Binder mutations against a CheX-like protein

The target is the chemotaxis phosphatase CheX-like domain-containing protein from Pirellulaceae.

Target sequence: MTTASSSIPAEEVGSFFHNLLGLQIKAVDCDGEVAAAAVAVYNDGEGNPAGYIVTDVACAAILGAGLTQIPPGIVKDSIKDGKIAENLCENVGEVFNIAVNLLPSHQSRHFVLQGAEYDGSSELPSADKITLDQSFELDVQRYGKGKMRLIQC

Starting binder sequence: DMSIKEVIDFVRAAKEGGMKKRAFKILMVRILKRMVEEEGSEELEEVYEEVLEILEEYEDQKEAAEKVLEVLEGYEEFLKSQ

Predicted complex (target, then binder):
Amino acid sequence: MTTASSSIPAEEVGSFFHNLLGLQIKAVDCDGEVAAAAVAVYNDGEGNPAGYIVTDVACAAILGAGLTQIPPGIVKDSIKDGKIAENLCENVGEVFNIAVNLLPSHQSRHFVLQGAEYDGSSELPSADKITLDQSFELDVQRYGKGKMRLIQC
Amino acid sequence: DMSIKEVIDFVRAAKEGGMKKRAFKILMVRILKRMVEEEGSEELEEVYEEVLEILEEYEDQKEAAEKVLEVLEGYEEFLKSQ
């Protein structure tokens, strides 16, 4: 079966997080690498890893802090430490629970969050299995800029 | 600018992913309150009030999400019948 690639407009990514966080968010396509500081893995209906959301430290910290409106100092600290603050990881996980809705389904695929890692240990799928690979820079009111990568196999 | 379908998709994801009730309540209130403020229909205000009651009544997150989903799906069907 040929998979028809259906890229996600950056505006839809921005709108999704605007609706989730209640903050003004500008999302733009970006070509740069996204450091894999947080990696969420999503399984398809057969239980196989088939979707990934990858963020740098800044993006994960921004989304985690933004979820419950924690003051931005924790984001600055996370960036300085090169590591997502430990007390943000639960919030980031909750964002990833909902962010499954960013992974487009062209075959009525049903994605379910398997889990997330915050220690750089996650393996990303080999390039020959990837059918969608988009990166974005998010500029989030109050919190700053971070990068996110969406991968679908 | 969330549509009712997008809110339903959010609740389904929160239920399936086991979102903790505190986060679920925060987001449901944020989303629905904004929709009511933007649209202001009596029917949507009743939906919002009913969802608030469910969130207070049910301690279990999945049960609360199931009841919220029933309310939202009913509202979606109401809108389609207009």

All the structures and outcomes here come from computation, and none from a laboratory measurement.

1. Do p.Glu16Tyr and p.Arg22Gln reduce the binder's affinity for the target? Yes, predicted affinity decreases, and the starting design remains the running best. Glu16, in the binder's first helix, hydrogen-bonds to target His110 and rests against it, whereas tyrosine only grazes target Val112. In the second helix, Gln22 loses the faint contact that arginine makes with target Thr68. The lost histidine contact may matter more, but the two mutations are not tested apart.

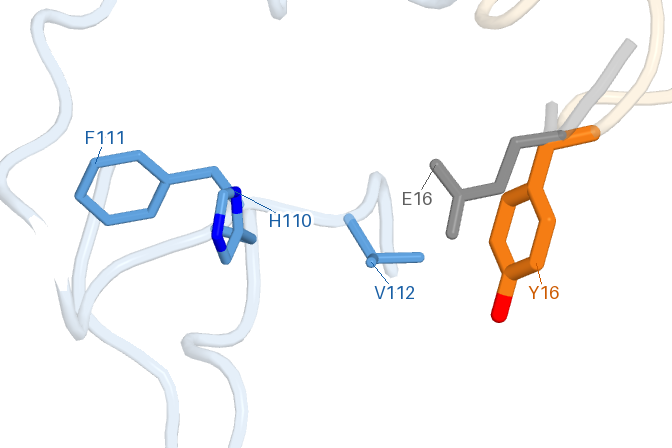
The site of p.Glu16Tyr with target His110, Phe111 and Val112; close-ups show the old side chain in gray, the new one in orange and target residues in blue. Throughout, dashed lines are the polar contacts of just the one model drawn; the description keeps to bonds found in a majority of the models.

2. Up, down or flat: binding after p.Ala13Lys, p.Ala14Leu, p.Glu16Pro and p.Arg34Met? Far down in the prediction, so the set is dropped. The variant cannot be placed reliably on the target, leaving only the old contacts as clues. Binder Ala13 and, more faintly, Ala14 touch target Ile98, where larger side chains may not fit. Proline could disturb the first helix, and methionine cannot reproduce the side-chain hydrogen bond from binder Arg34 to the backbone of target Asn19.

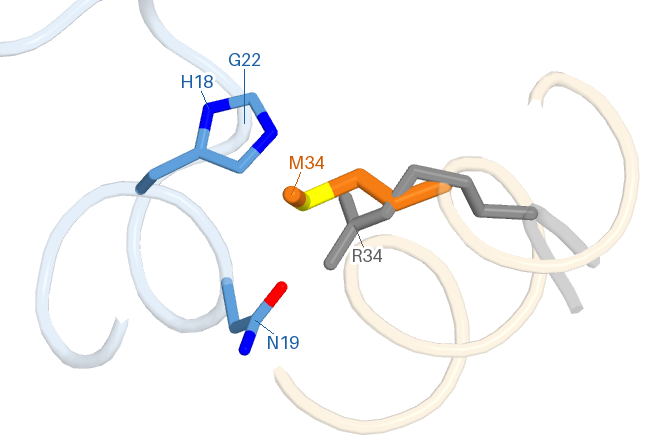
The site of p.Arg34Met with target His18, Asn19 and Gly22.

3. With p.Ala14Trp and p.Met19Arg, would the binder hold the target more firmly? No, it is predicted to hold far less firmly, and neither is kept. Met19, in the loop after the binder's first helix, lies against target Glu94 and Ile98. Arginine only skims Glu94 despite their opposite charges, and Trp14 trades a light touch on Ile98 for light touches on Glu94 and Asn97. Binder Lys20 loses its grip on Glu94, and Glu16 its packing on target His110. New contacts from binder Phe10 to target Phe16 and from the Ala13 backbone to Asn97 apparently do not compensate.

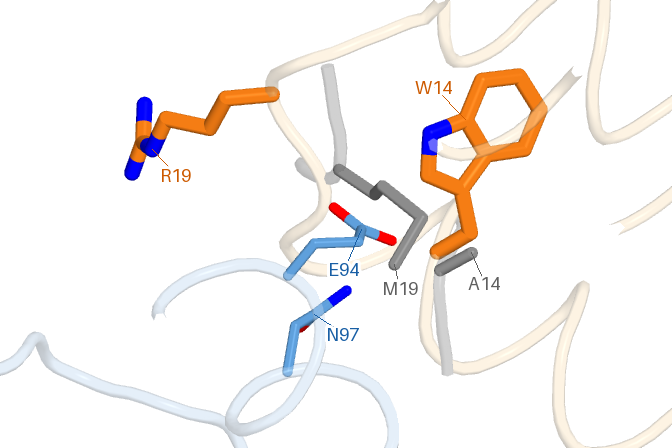
The sites of p.Met19Arg and p.Ala14Trp with target Glu94 and Asn97, with the old binder laid onto the new pose.

4. Is affinity reduced by p.Asp1Glu, p.Phe10Met, p.Ala13Gln and p.Ile26Asn? Yes, computed affinity falls sharply, and all four are discarded. No dependable bound structure emerges. In the running best, binder Phe10 and Ala13 both sit against target Ile98, Ile26 brushes target Leu67 and Thr68, and Asp1 brushes target Asn19. Polar amides at positions 13 and 26 may suit those largely hydrophobic neighbors poorly, though no single mutation can be blamed.

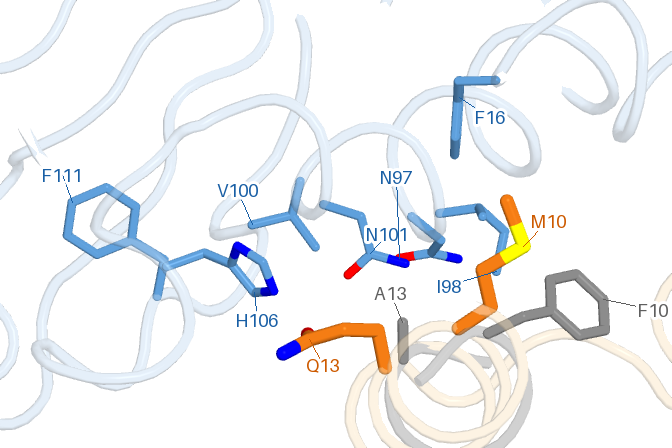
The sites of p.Ala13Gln and p.Phe10Met with target residues including Phe16, Ile98 and Asn101.

5. Does binding go up, go down or stay flat after p.Asp9Gln, p.Glu16Ile, p.Lys20Val and p.Arg34His? Modelled binding goes steeply down, with no trustworthy placement, and the running best stands. Binder Lys20 lies along target Glu90 and Glu94, an acidic patch that would seem to suit its long, positive side chain better than valine. Ile16 cannot repeat glutamate's hydrogen bond to target His110, and His34 may be too short to reach the backbone of target Asn19. Binder Asp9 bonds to target Asn101 through backbone, so the effect of glutamine is harder to judge.

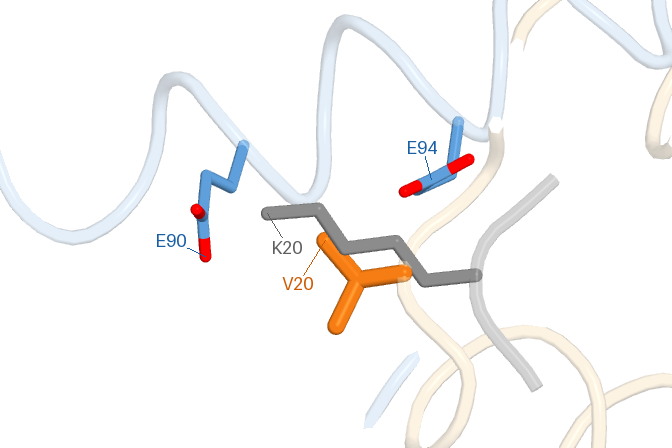
The site of p.Lys20Val with target Glu90 and Glu94.

6. Would p.Ile31Ala and p.Arg34Trp give the binder a firmer hold? No, the predicted hold is weaker, and the pair is set aside. On the binder's second helix, Trp34 leans on target His18 and Asn19 but gives up arginine's hydrogen bond to the Asn19 backbone. Ala31 loses isoleucine's marginal contact with Asn19. Elsewhere, binder Phe10 gains packing on target Phe16 while Glu16 loses packing on target His110. Aromatic bulk may be a poor substitute for a hydrogen bond at this polar spot.

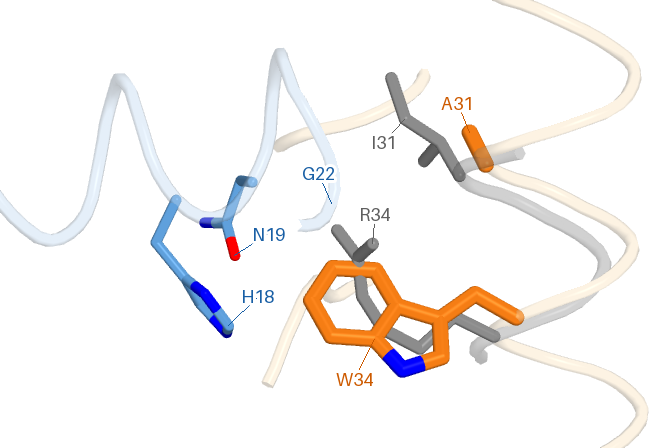
The sites of p.Arg34Trp and p.Ile31Ala with target His18, Asn19 and Gly22.

7. Do p.Asp9Asn and p.Gly17Ile lower the binder's affinity? Yes, predicted affinity drops greatly, and neither is carried forward. The bound position becomes uncertain. Asparagine is close to aspartate in shape and should allow the backbone-mediated bond to target Asn101. The likelier problem is at binder Gly17, which just meets target Asn97 at the end of the first helix. A branched side chain could crowd the target there or hinder the turn into the loop.

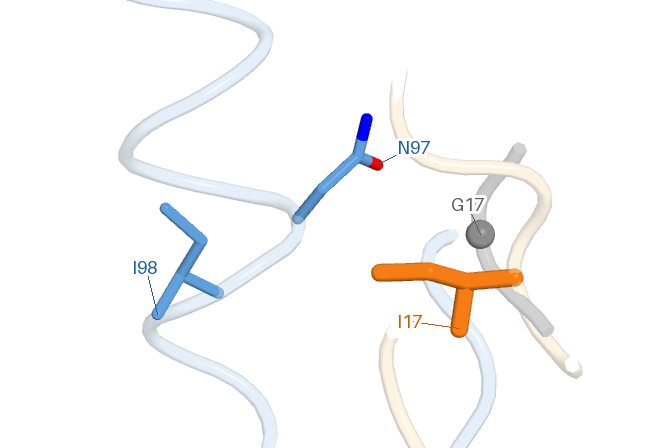
The site of p.Gly17Ile with target Asn97 and Ile98.

8. Up, down or flat: binding after p.Phe10Ile and p.Arg34Lys? Far up in the prediction, and this variant becomes the running best. Binder Ile10 rests on target Ile98 as phenylalanine does, but with a smaller, aliphatic side chain. Lys34 keeps the positive charge and hydrogen-bonds to target His18 in place of the Asn19 backbone. A better fit at either site could contribute, but these modest contact changes do not explain the size of the gain.

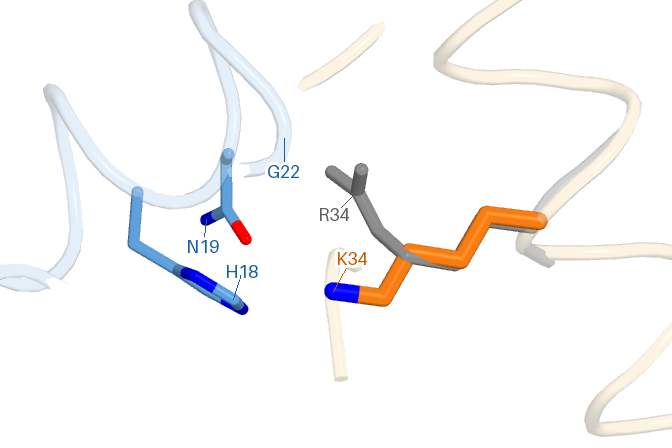
The site of p.Arg34Lys with target His18, Asn19 and Gly22.

9. Would the binder hold on more firmly with p.Asp9Leu and p.Lys34Gln? No, less firmly according to the prediction, so the step 8 design stays. Binder Leu9 preserves the backbone-mediated bond to target Asn101. Gln34, shorter than lysine and uncharged, loses the hydrogen bond to target His18 and makes only glancing contact with His18 and Asn19. That suggests the lysine is useful, although leucine may carry its own cost.

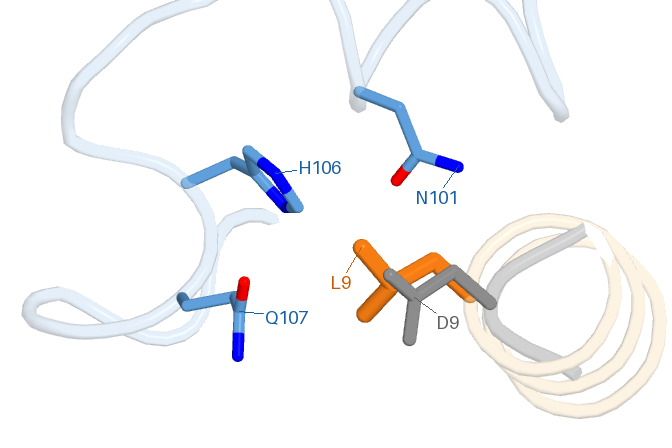
The site of p.Asp9Leu with target Asn101, His106 and Gln107.

10. Do p.Glu16Asp, p.Leu27Phe, p.Arg30Asn and p.Ile31Leu reduce affinity? Yes, computed affinity decreases greatly, and the set is rejected. Packing actually spreads: binder Phe27 reaches target Val95 and Ile98 as well as Leu20 and Leu67, Leu31 settles on target Asn19 and Leu20, and Lys34 also leans on Asn19. However, binder Arg30 bonds to the backbones of both Leu20 and Leu67 while lying against target Leu21, and the shorter asparagine engages only Leu20. Asp16 also loses the bond to target His110, merely brushing Val112. The added packing seems not to repay these losses, and may itself crowd the interface.

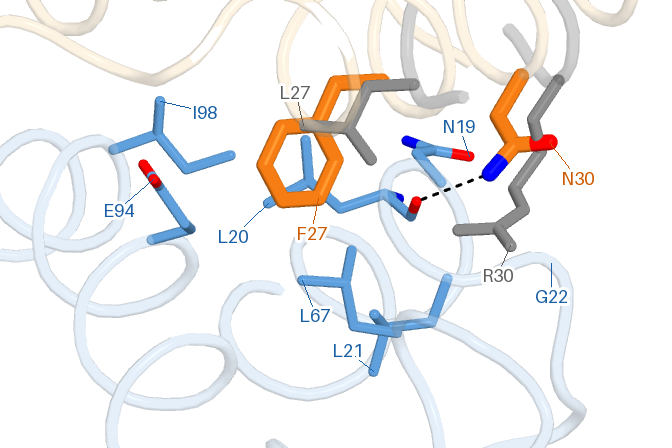
The sites of p.Leu27Phe and p.Arg30Asn with target residues including Leu20, Leu21, Leu67 and Ile98.

11. Which way does binding move after p.Ile10Arg and p.Met19Phe: up, down or neither? Modelled binding moves far down, and both are dropped. No credible complex is predicted. In the running best, both binder positions cover target Ile98, and Met19 also touches target Glu94. Arginine brings a charge to that hydrophobic contact, while a rigid phenyl ring may not settle where flexible methionine does.

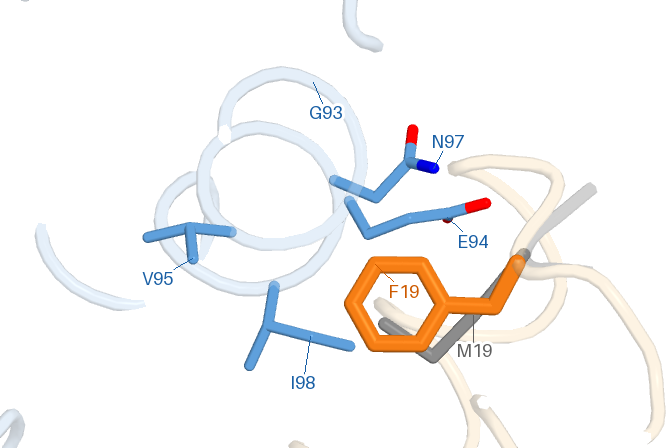
The site of p.Met19Phe with target residues including Glu94, Asn97 and Ile98, with the variant laid onto the earlier design's pose.

12. Would p.Lys20Gln and p.Arg30Ser tighten the binder's hold? No, the predicted hold is much looser, with no convincing placement, and the running best is unchanged. In that design, binder Lys20 forms a salt bridge with target Glu90, which neutral glutamine cannot make. Serine is probably too short to span the backbones of target Leu20 and Leu67 as binder Arg30 does. Either loss could account for the fall.

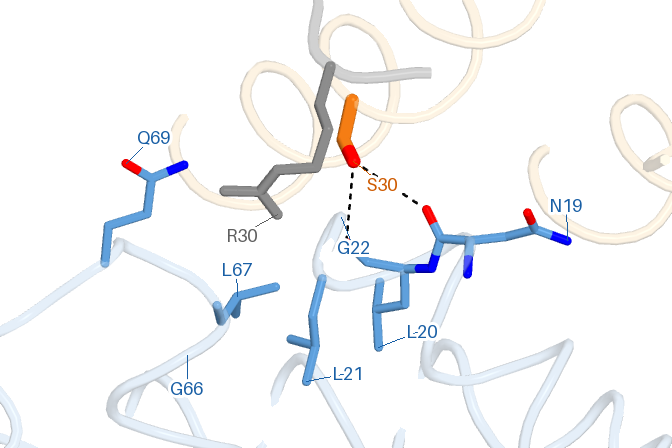
The site of p.Arg30Ser with target residues including Leu20, Leu21 and Leu67.

13. Does affinity decline with p.Arg22Thr, p.Ala23Asn, p.Ile26Gln and p.Arg30Trp? Yes, predicted affinity declines steeply, and none is retained. The binder has no reliable position on the target. Its Arg22 and Ile26 make only passing contacts around target Thr68, while Ala23 sits against target Glu94, where asparagine may lack room. Tryptophan offers size at position 30, but lacks the guanidinium group that lets arginine bond to the backbones of target Leu20 and Leu67 together.

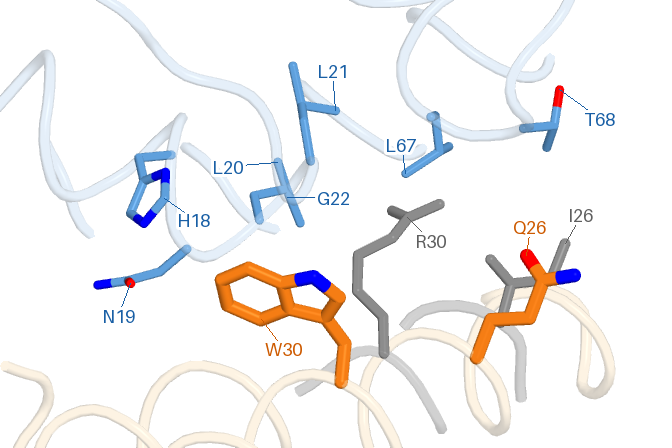
The sites of p.Arg30Trp and p.Ile26Gln with target residues including Leu20, Leu21, Leu67 and Thr68.

14. Up, down or flat: binding after p.Ile10Arg, p.Gly17Asp, p.Met19Gly and p.Ile31Trp? Far down by computation, so the step 8 design remains. Again the placement is too uncertain to show new contacts. Binder Arg10 and Gly19 would strip hydrophobic cover from target Ile98. In the running best, binder Gly17 is close enough to target Asn97 for a backbone hydrogen bond, so aspartate may not fit. Trp31 adds bulk where isoleucine only grazes target Asn19.

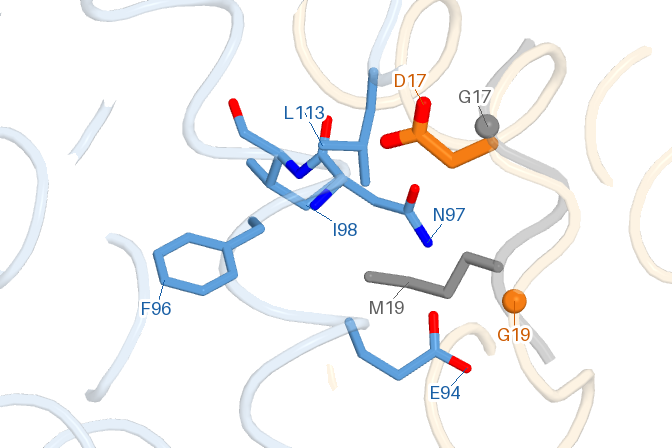
The sites of p.Met19Gly and p.Gly17Asp with target residues including Glu94, Asn97 and Ile98, with the variant laid onto the earlier design's pose.

15. Would the binder grip more firmly with p.Ala13Ser, p.Arg22Phe, p.Arg30Gln and p.Lys34Arg? No, it is expected to grip less firmly, and the set is not kept. Binder Ser13 trades packing on target Ile98 for a hydrogen bond to target Asn101, while Asp9 loses its own bond to Asn101. Phe22 comes to rest on target Glu90. Gln30 bonds to the backbone of target Leu21 instead of linking Leu20 and Leu67, and Arg34 loses lysine's bond to target His18. The losses on the second helix plausibly outweigh the gains.

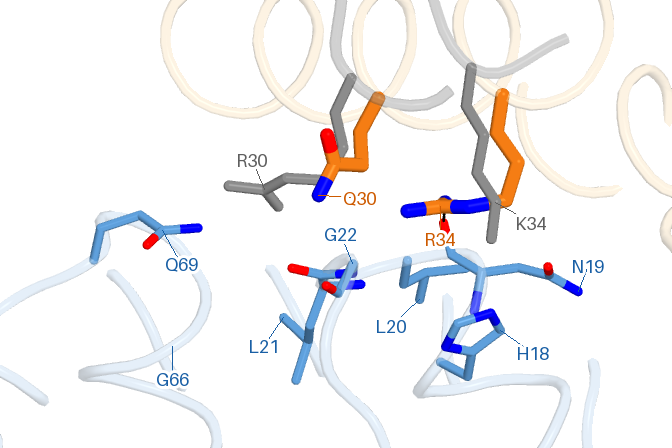
The sites of p.Arg30Gln and p.Lys34Arg with target residues including His18, Asn19, Leu20 and Leu21.

16. Do p.Asp1Ser, p.Asp9Asn, p.Ala13Ser and p.Glu16Asp reduce affinity? No, predicted affinity increases, and all four join the running best. Binder Ser13 is small enough to stay against target Ile98 while hydrogen-bonding to Asn101. Asn9 bonds to target Gln107 in place of Asn101, and Ser1 lightly touches target Asn19. Asp16 exchanges the bond to target His110 for packing on Val112, so that bond appears dispensable. Binder Lys20 loses its packing on target Glu90. The new polar contacts may explain the gain, but none is isolated. Asn9, Ser13 and Asp16 each appear in an earlier losing set, which shows how little a group's result says about one member.

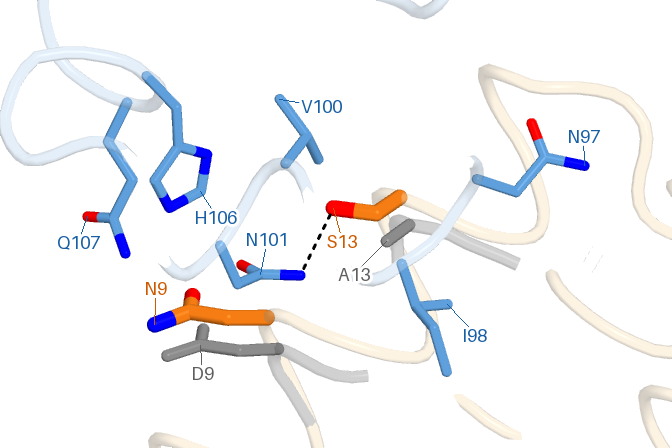
The sites of p.Ala13Ser and p.Asp9Asn with target residues including Ile98, Asn101 and Gln107.

17. Is binding up, down or flat after p.Met2Phe and p.Lys25Glu? Up in the prediction, and both are carried forward. In the binder's N-terminal loop, Met2 rests only on target Asn19, whereas Phe2 also covers the hydrophobic Phe16 and Leu20. Binder Ser1 gains a backbone hydrogen bond to Asn19. Position 25 has no lasting target contact with either side chain, so the aromatic ring is the likelier cause, though the charge reversal could help indirectly.

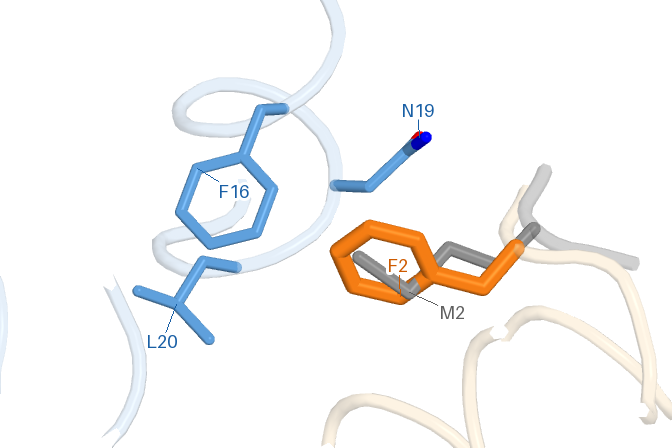
The site of p.Met2Phe with target Phe16, Asn19 and Leu20.

The step 17 design is the best overall, with a confidently modelled interface and far better predicted binding than the start. It carries p.Asp1Ser, p.Met2Phe, p.Asp9Asn, p.Phe10Ile, p.Ala13Ser, p.Glu16Asp, p.Lys25Glu and p.Arg34Lys.

Final binder sequence: SFSIKEVINIVRSAKDGGMKKRAFEILMVRILKKMVEEEGSEELEEVYEEVLEILEEYEDQKEAAEKVLEVLEGYEEFLKSQ

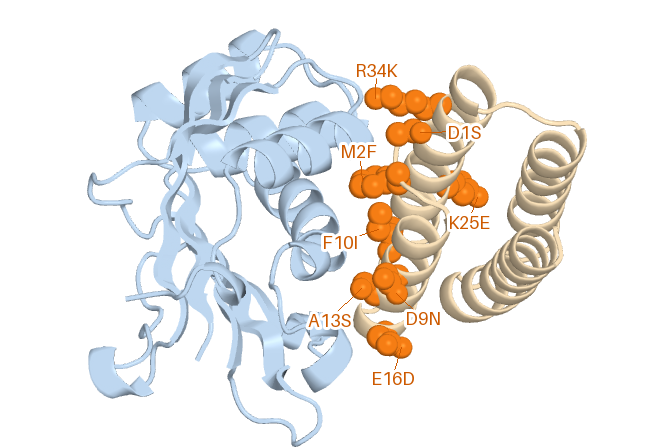
The whole final complex, with the target in pale blue, the binder in pale orange and side chains that differ from the start as orange spheres.

The predictions favor a binder with hydrophobic side chains of the right size: Phe2 over target Phe16 and Leu20, Ile10 and flexible Met19 on target Ile98, and Leu27 against target Leu20 and Leu67. They favor long, basic side chains nearby, with Arg30 linking the backbones of target Leu20 and Leu67, Lys34 bonding to target His18 and Asn19, and Lys20 beside target Glu94. Small residues seem to suit binder positions 13, 14, 17 and 23, with Ser13 bonding to target Asn101, while Asn9 and Asp16 rest on target Gln107 and Val112.

The predictions disfavor replacing binder Arg30, Met19, Lys20 or Gly17, putting arginine at position 10, and adding bulk at positions 13 and 14. Every step changes several residues at once, so these preferences are inferences from combinations.